Engineer: The target is the DUF3221 domain-containing protein from Planococcus, and the binder is an 82-residue minibinder.
Target sequence: MEGTVAEKTEASFILEVHTDDARQDATEEIFLTDHTEFSGAVSSFEELEEGDRVKVTPFDTTPNIPYFLASRVTVE
Starting binder sequence: SLEREALMNIVNELFEARRDLRRLAKRLGIEDEEVKELLNESPAALRRAHEAPDEDVEEEVRIARDHVERLRRLVEAFERMQ

Predicted starting complex, target first:
Amino acid sequence: MEGTVAEKTEASFILEVHTDDARQDATEEIFLTDHTEFSGAVSSFEELEEGDRVKVTPFDTTPNIPYFLASRVTVE
Amino acid sequence: SLEREALMNIVNELFEARRDLRRLAKRLGIEDEEVKELLNESPAALRRAHEAPDEDVEEEVRIARDHVERLRRLVEAFERMQ
Repeated sequence: MEGTVAEKTEASFILEVHTDDARQDATEEIFLTDHTEFSGAVSSFEELEEGDRVKVTPFDTTPNIPYFLASRVTVE
Repeated sequence: SLEREALMNIVNELFEARRDLRRLAKRLGIEDEEVKELLNESPAALRRAHEAPDEDVEEEVRIARDHVERLRRLVEAFERMQ
């Protein structure tokens, strides 16, 4: 899932999702754990800024939760 | 464990209550500081629950339940405003 960082809280951020369907406006809240890996242009949640372009990857082992829990955030 | 399963269920409730409050506050234009603080803090409770060792699960249940109660109280109050 790819998008632009909009808002941050203490342990989550809002992602404005980039889709191929221009008629869909989508946002997704991305939640973090202590094991969430940050890579690319920044290396931590504290360094993440609004307007950063990111790719987010969920944990493989949490398919039954109703929220997006990031295993990795790759910052471009 | 049954206790960890209970914790995860409460965290799901926390997410849903938080999502409801966030959507409702946006729709009604709510800028109340209590709402802003709760929406800022509650993701940390979700994070803590995912990282809690077995010996801390009972405490994390109480913390998460407190968050759910606070979130739902505000959702119910704002739903009455519609």

Analyst: Everything said here about binding is drawn from computed structure predictions, not from laboratory measurements.

Engineer: First step, on helix 2 of the binder. Would you expect A44->L to help this binder engage the target?

Analyst: No, predicted engagement seems about unchanged, so the starting sequence remains the parent sequence. A44 only grazes the target's E10 and A11, while L44 makes fuller contact with both. Elsewhere, the binder's R47 loses a hydrogen bond to the backbone of target T33, and E51 loses one to target H35. The added contact and the lost bonds may roughly cancel.

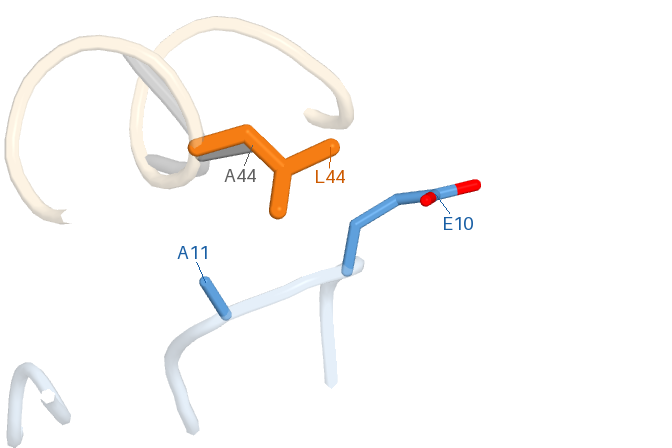
A44->L on the binder, near target residues E10 and A11, with the old side chain gray, the new one orange and the target blue. Dashes in these pictures mark polar contacts in a single prediction; some don't hold up in repeat predictions, and the text doesn't count them.

Engineer: Now helix 1. Which direction does the predicted affinity for the target move with R18->A?

Analyst: Downward, by a large margin, so the parent sequence stays. R18 forms a salt bridge with the target's E29, and A18 reaches nothing steadily. The likely reason is the lost charge pairing, since alanine is short and uncharged. The binder's N40 also loses its hydrogen bonds to E10 in this model.

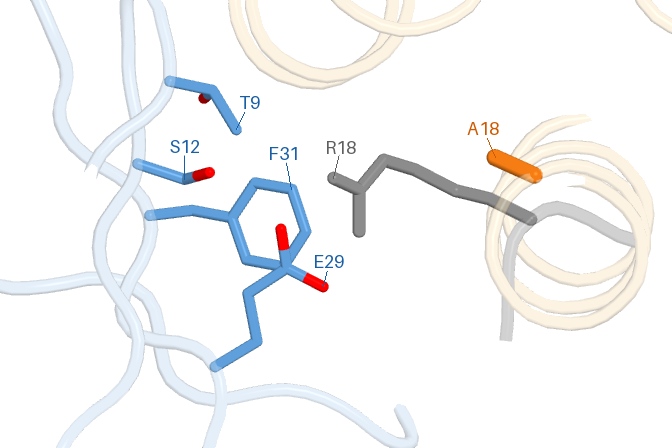
R18->A on the binder, with target residues T9, S12, E29 and F31.

Engineer: Two replacements on helix 2 together: would A44->K/L46->V be a predicted gain or a loss for binding to the target?

Analyst: A loss, a plain one in the predictions, and the parent sequence is kept. K44 gains a salt bridge with the target's E10. V46 still touches target F31 and Y67, as L46 does, but it is a smaller side chain and may fill that greasy spot less well. N40 loses its hydrogen bonds to E10 as well. The pair can't be split, so neither replacement takes the blame alone.

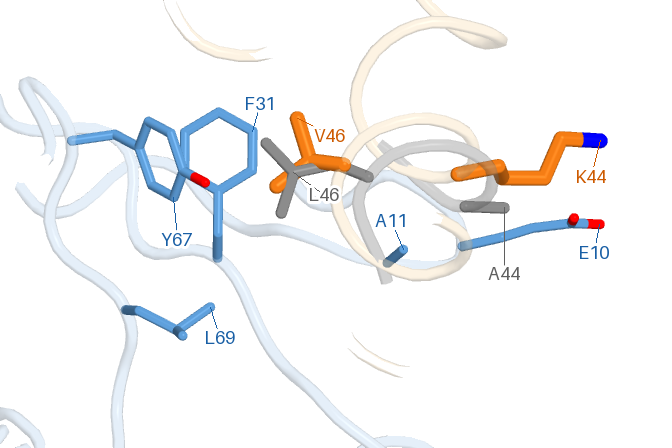
A44->K/L46->V on the binder, with target residues E10, A11, F31, Y67 and L69.

Engineer: Is R22->D/L39->I, one replacement on each helix, likely to strengthen predicted binding?

Analyst: No, it probably weakens it, and severely; the parent sequence is unchanged. R22 lies against the target's I14, and D22 keeps no steady contact. L39 merely brushes target T9, and I39 loses even that. The bigger change is probably at 22, where a long positive side chain becomes a short negative one, though the step doesn't isolate it.

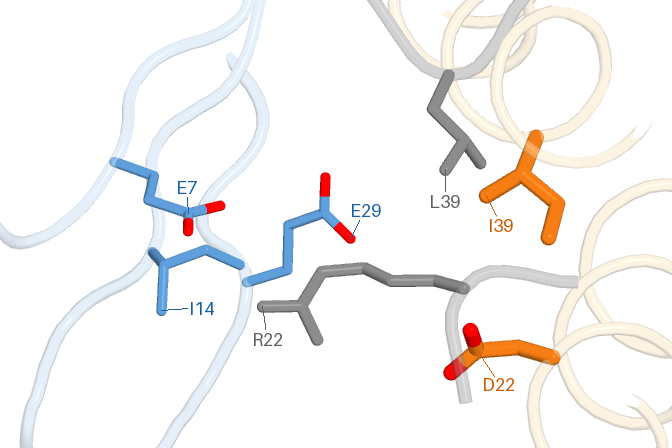
R22->D/L39->I on the binder, with target residues E7, I14 and E29.

Engineer: Kindly let me know what you would expect R18->I/E41->M to do to the predicted strength of binding, if anything.

Analyst: Probably weaken it a great deal, so the parent sequence stands. I18 grazes the target's E29 and F31 but can't form the salt bridge that R18 makes with E29. Position 41 has only a marginal contact with target E10 before and after. The missing charge at 18 is the likelier problem, in keeping with R18->A.

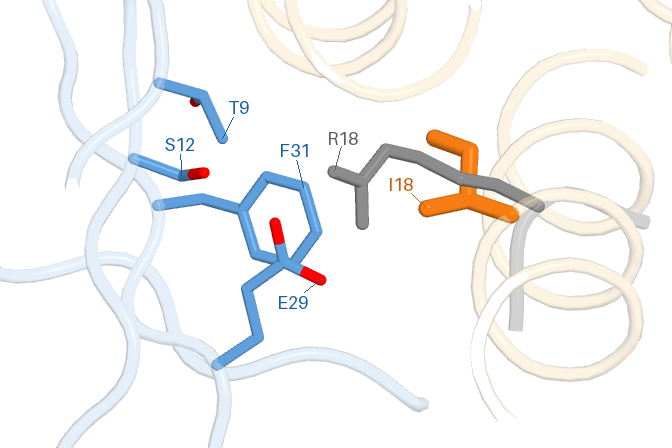
R18->I on the binder, with target residues T9, S12, E29 and F31.

Engineer: Tell me plainly whether E51->D, on helix 2, helps or harms the binder's predicted binding.

Analyst: Helps, according to the predictions, and E51->D is carried into a new parent sequence. E51 hydrogen-bonds to the target's T33 and H35 and to the backbone of D34. D51 keeps only the bond to the D34 backbone, while touching T33 and D34. Both side chains are acids sitting uncomfortably close to the acidic D34. The contact list, which gets shorter, doesn't explain the improvement.

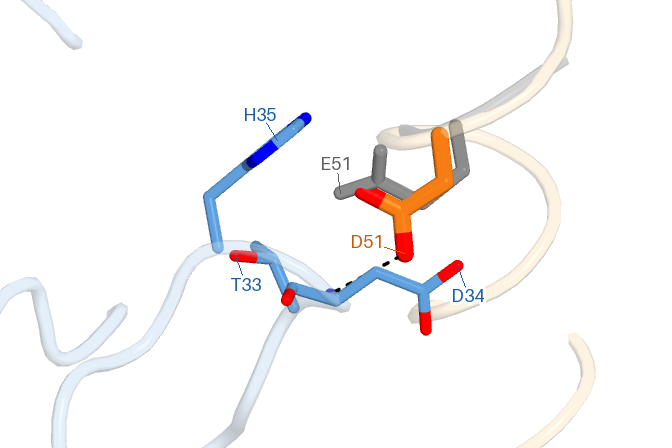
E51->D on the binder, with target residues T33, D34 and H35.

Engineer: Back to helix 1. Would you expect F15->Q to help this binder engage the target?

Analyst: No, it is predicted to hinder engagement badly, and the parent sequence with D51 remains. F15 rests against the target's F31, P66 and Y67, a largely greasy, aromatic patch. With Q15 the model finds no placement it trusts, so there are no new contacts to read. A polar amide probably suits that patch poorly.

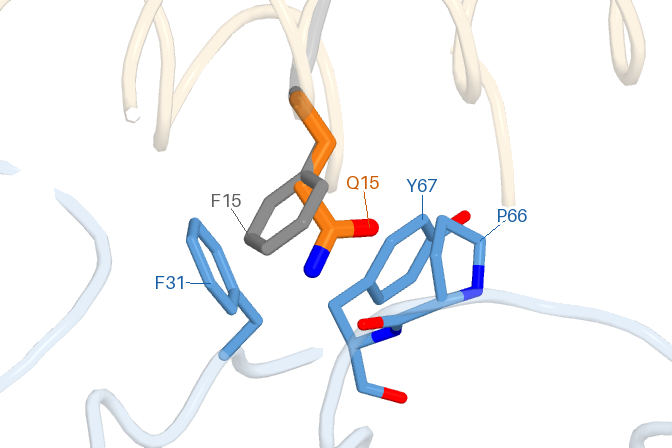
F15->Q on the binder, laid onto the earlier design's pose, with target residues F31, P66 and Y67.

Engineer: Which direction does predicted affinity for the target move with F15->T/R18->T?

Analyst: Downward, and far, leaving the parent sequence as it is. F15 covers the target's F31, P66 and Y67, and R18 pairs with E29. Threonine is small and uncharged, so it probably replaces neither the aromatic bulk nor the charge. The new complex has no trustworthy pose, and the two effects can't be separated.

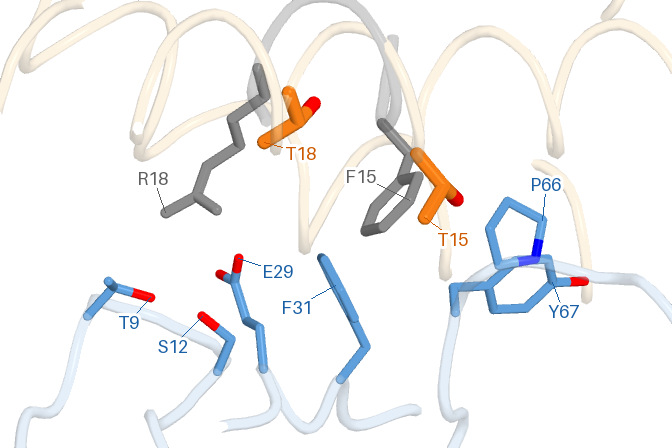
F15->T/R18->T on the binder, with target residues T9, S12, E29, F31, P66 and Y67.

Engineer: Would F15->D/N40->K, again one on each helix, be a predicted gain or a loss for binding to the target?

Analyst: A loss, and a large one in the predictions; the parent sequence holds. F15 gives up its contacts with target F31, P66 and Y67 for a charged side chain, which a greasy patch is unlikely to welcome. N40 touches target T9 and hydrogen-bonds with E10. The model can't place the changed binder reliably, so the share due to K40 is unknown.

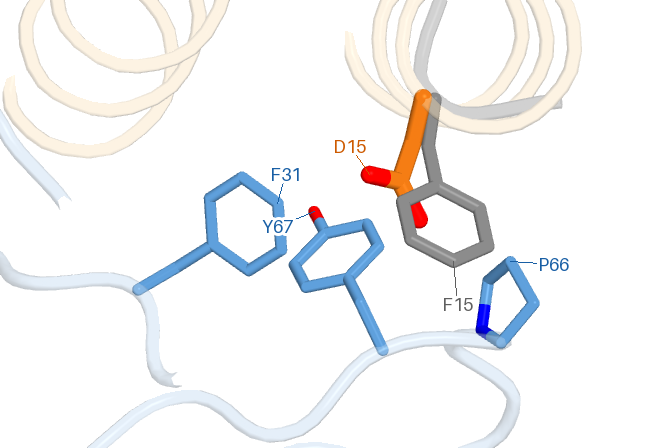
F15->D on the binder, laid onto the earlier design's pose, with target residues F31, P66 and Y67.

Engineer: Is P43->A/R47->K, both on helix 2, likely to strengthen predicted binding?

Analyst: Yes, likely, and both replacements join D51 in a new parent sequence. P43 touches the target's A11, S12 and F31, and A43 keeps only A11. K47 retains R47's salt bridge with target D34 and its contacts with A11, L32 and T33. Elsewhere, R18 now also touches F31. Keeping the positive charge at 47 probably matters, but nothing here shows which replacement brings the improvement.

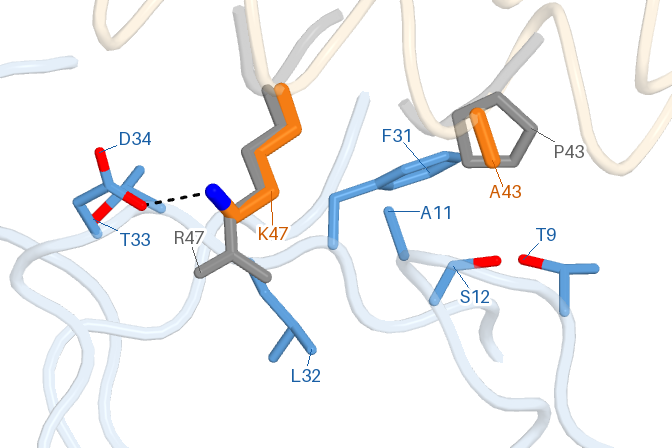
P43->A/R47->K on the binder, with target residues T9, A11, S12, F31, L32, T33 and D34.

Engineer: Kindly let me know what you would expect A44->L to do to the predicted strength of binding now, in this newer background, if anything.

Analyst: Probably nothing, so A44 stays in the parent sequence. As before, L44 turns a glancing contact with the target's E10 and A11 into a fuller one. No other contact changes this time. The extra greasy surface probably earns little beside a charged E10 and a small A11.

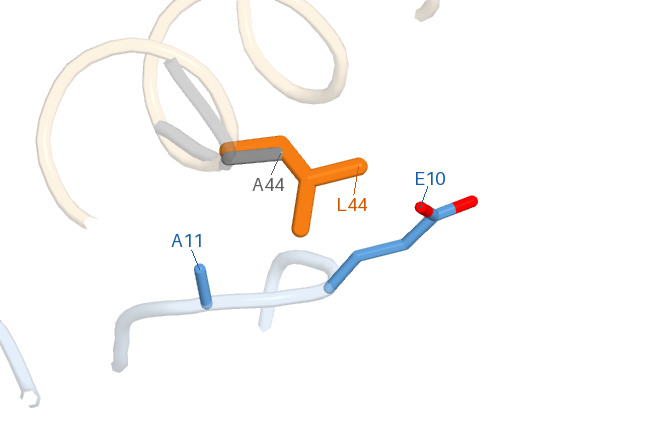
A44->L on the binder, with target residues E10 and A11.

Engineer: Tell me plainly whether H50->L, further along helix 2, helps or harms the binder's predicted binding.

Analyst: Harms, and heavily, by the predictions; the parent sequence keeps H50. H50 hydrogen-bonds to the target's Y67 and touches both Y67 and L69. L50 still touches both but can't make the hydrogen bond, which is probably the costly part. The binder's L46 also loses its contact with Y67.

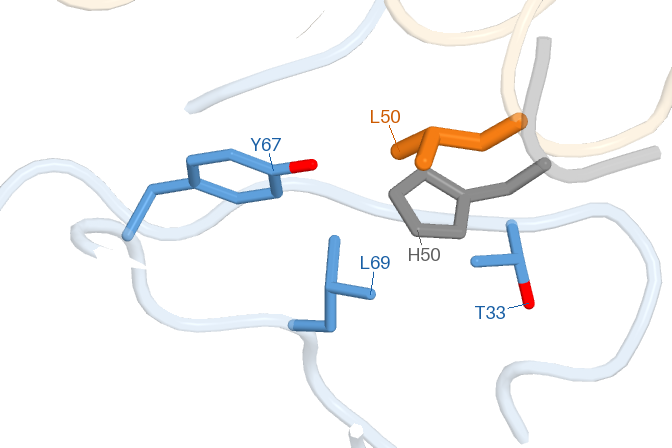
H50->L on the binder, with target residues T33, Y67 and L69.

Engineer: Would you expect L46->M/K47->I to help this binder engage the target?

Analyst: No, it is predicted to hinder engagement strongly, and the parent sequence is retained. M46 still touches the target's F31 and Y67. I47 has no charge, so the salt bridge from K47 to target D34 disappears, along with contacts to L32 and T33. D51 also loses its hydrogen bond to the D34 backbone. The lost charge is a likely cause, but the two replacements aren't separated.

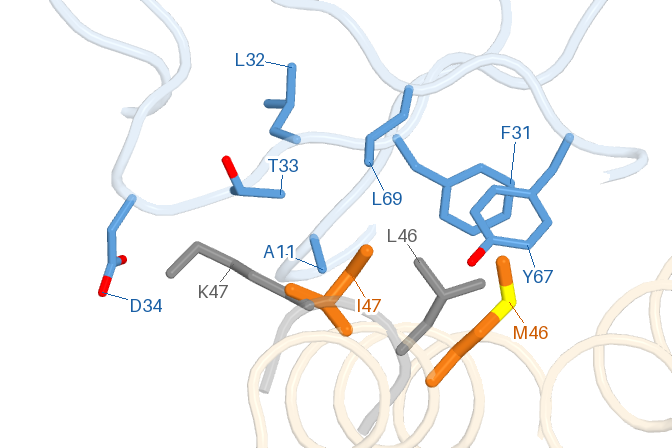
L46->M/K47->I on the binder, with target residues A11, F31, L32, T33, D34, Y67 and L69.

Engineer: Which direction does predicted affinity for the target move with R22->Y/L46->A?

Analyst: Downward again, by a wide margin, with no change to the parent sequence. In this parent, R22 forms salt bridges with the target's E7 and E29; Y22 only skims E7 and I14. L46 touches target F31 and Y67, and A46 reaches nothing steadily. Lost charge and lost greasy bulk probably both count, in unknown proportions.

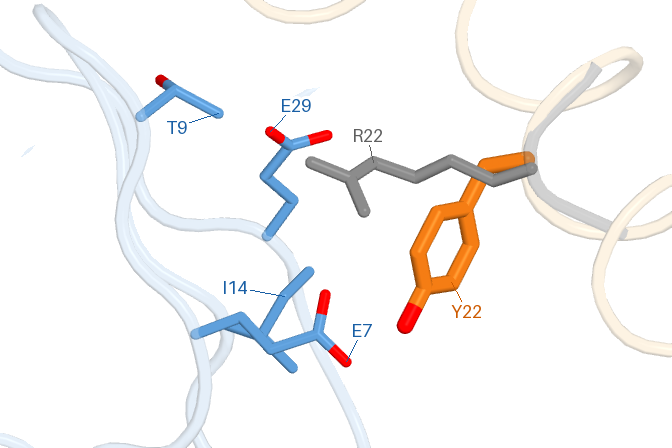
R22->Y on the binder, with target residues E7, T9, I14 and E29.

Engineer: Would L46->Y on its own be a predicted gain or a loss for binding to the target?

Analyst: A loss, predicted to be large, so L46 remains in the parent sequence. Y46 touches the target's F31 and L69 but no longer Y67. The binder's H50 loses both its contact and its hydrogen bond with Y67. The larger ring probably crowds a space that suits leucine.

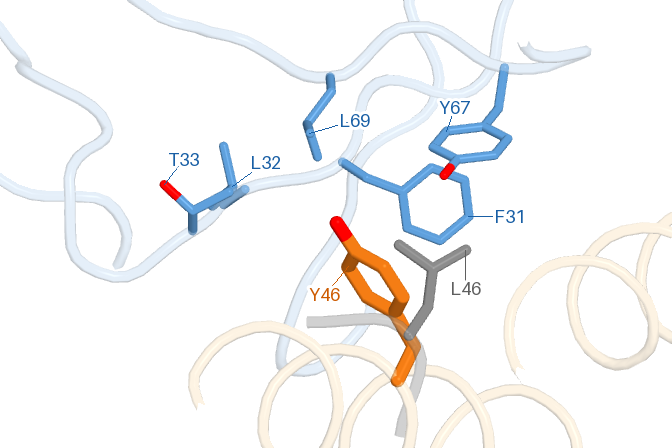
L46->Y on the binder, with target residues F31, L32, T33, Y67 and L69.

Engineer: Is R22->A/D51->E likely to strengthen predicted binding?

Analyst: No, it probably weakens it considerably, and the parent sequence stays put. A22 has no steady target contact, so R22's salt bridges with the target's E7 and E29 vanish, a likely reason for much of the drop. E51 keeps D51's listed contacts with T33 and D34. This step alone can't divide the blame.

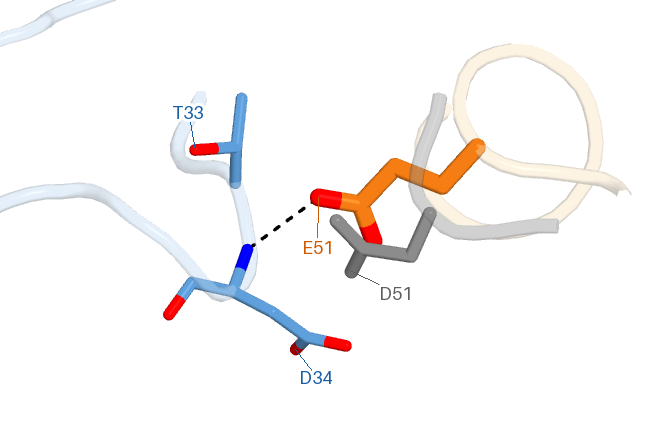
D51->E on the binder, with target residues T33 and D34.

Engineer: Kindly let me know what you would expect K47->H to do to the predicted strength of binding, if anything.

Analyst: Probably weaken it, plainly though not drastically, so K47 is kept. H47 still touches the target's A11, L32 and T33. It swaps the salt bridge with D34 for hydrogen bonds to D34's side chain and backbone. Histidine is often uncharged near neutral pH, so it probably answers the acidic D34 less well than lysine.

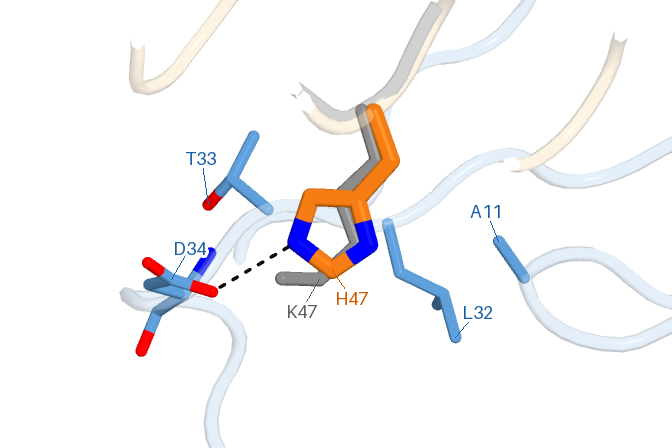
K47->H on the binder, with target residues A11, L32, T33 and D34.

Engineer: Tell me plainly whether R18->F/H50->L helps or harms the binder's predicted binding.

Analyst: Harms, and badly, in the predictions; the parent sequence is untouched. F18 keeps R18's contact with the target's F31 but not its salt bridge with E29. L50 touches L69 and loses Y67 altogether. The binder's N12 gains a hydrogen bond to Y67, evidently without making up the difference. H50->L is already predicted to be very harmful alone, so the share due to F18 is unclear.

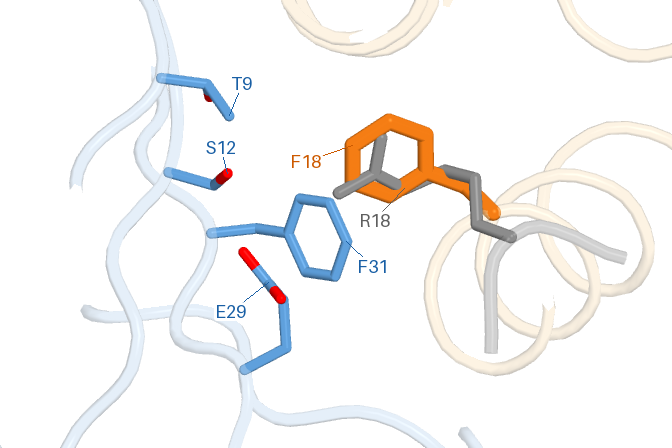
R18->F on the binder, with target residues T9, S12, E29 and F31.

Engineer: Would you expect D51->E, taken alone, to help this binder engage the target?

Analyst: No, it is predicted to hinder engagement, plainly but less than when joined with R22->A. The parent sequence keeps D51. E51 repeats D51's contacts with the target's T33 and D34 and its hydrogen bond to the D34 backbone, so the contacts don't explain the loss. The comparison does suggest that R22->A adds harm of its own.

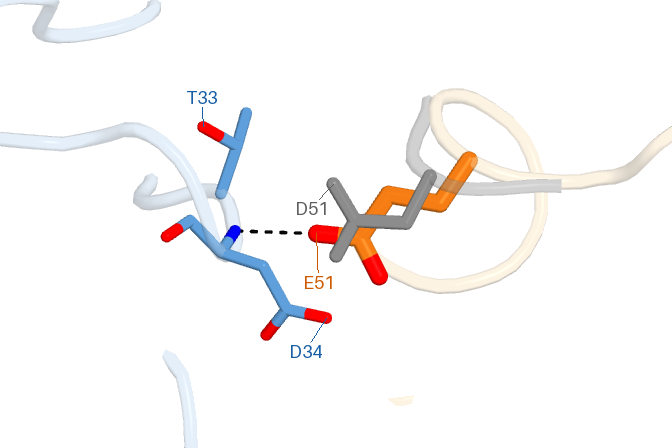
D51->E on the binder, with target residues T33 and D34.

Engineer: Which sequence is the overall best, then?

Analyst: The parent sequence as it now stands: the starting binder with P43->A, R47->K and E51->D. It is predicted to be far better than the start, with a confidently modelled interface.
Final binder sequence: SLEREALMNIVNELFEARRDLRRLAKRLGIEDEEVKELLNESAAALKRAHDAPDEDVEEEVRIARDHVERLRRLVEAFERMQ

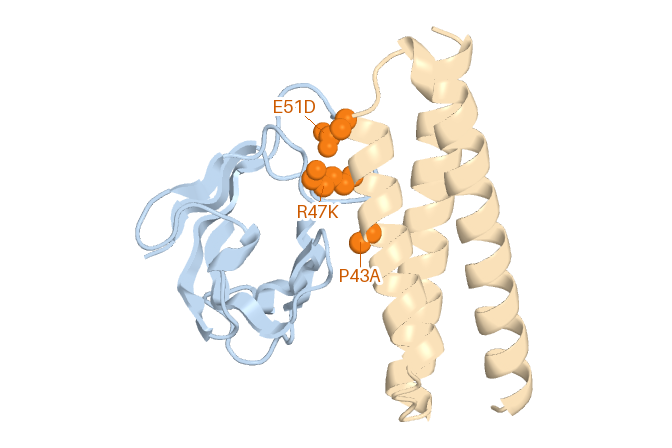
The whole final complex, with the target pale blue, the binder pale orange and the side chains that differ from the start shown as orange spheres.

Engineer: What does this target want from a binder?

Analyst: The predictions favor two helices that match a greasy patch flanked by acids. On helix 1, position 15 should stay a phenylalanine against the target's F31, P66 and Y67; the polar or small replacements tried there all come with large predicted losses, though only Q is tested alone. Positions 18 and 22 favor arginine, facing the target's E29 and, for 22, E7 as well. Every replacement that removes either charge is predicted to be far worse, but only R18->A stands alone.

On helix 2, position 46 favors leucine against F31 and Y67. Tyrosine alone is predicted to be much worse, and V, M and A fare badly in combinations. Position 50 wants histidine, which both touches Y67 and hydrogen-bonds to it; leucine keeps the touch but not the bond. Position 47 favors a long, positive side chain opposite D34, with lysine in the best design, although its advantage over arginine is not separated from P43->A. Position 51 favors aspartate over glutamate, a preference seen in both directions yet unexplained by contacts. Position 44 tolerates leucine without predicted benefit.

So avoid stripping positive charge from beside the target's acids, putting polar or charged groups at position 15, or trading H50's hydrogen bond for plain grease. More contact is not a reliable guide either: L44 adds some for no predicted gain, while D51 has fewer hydrogen bonds than the original E51 and is still predicted to be better.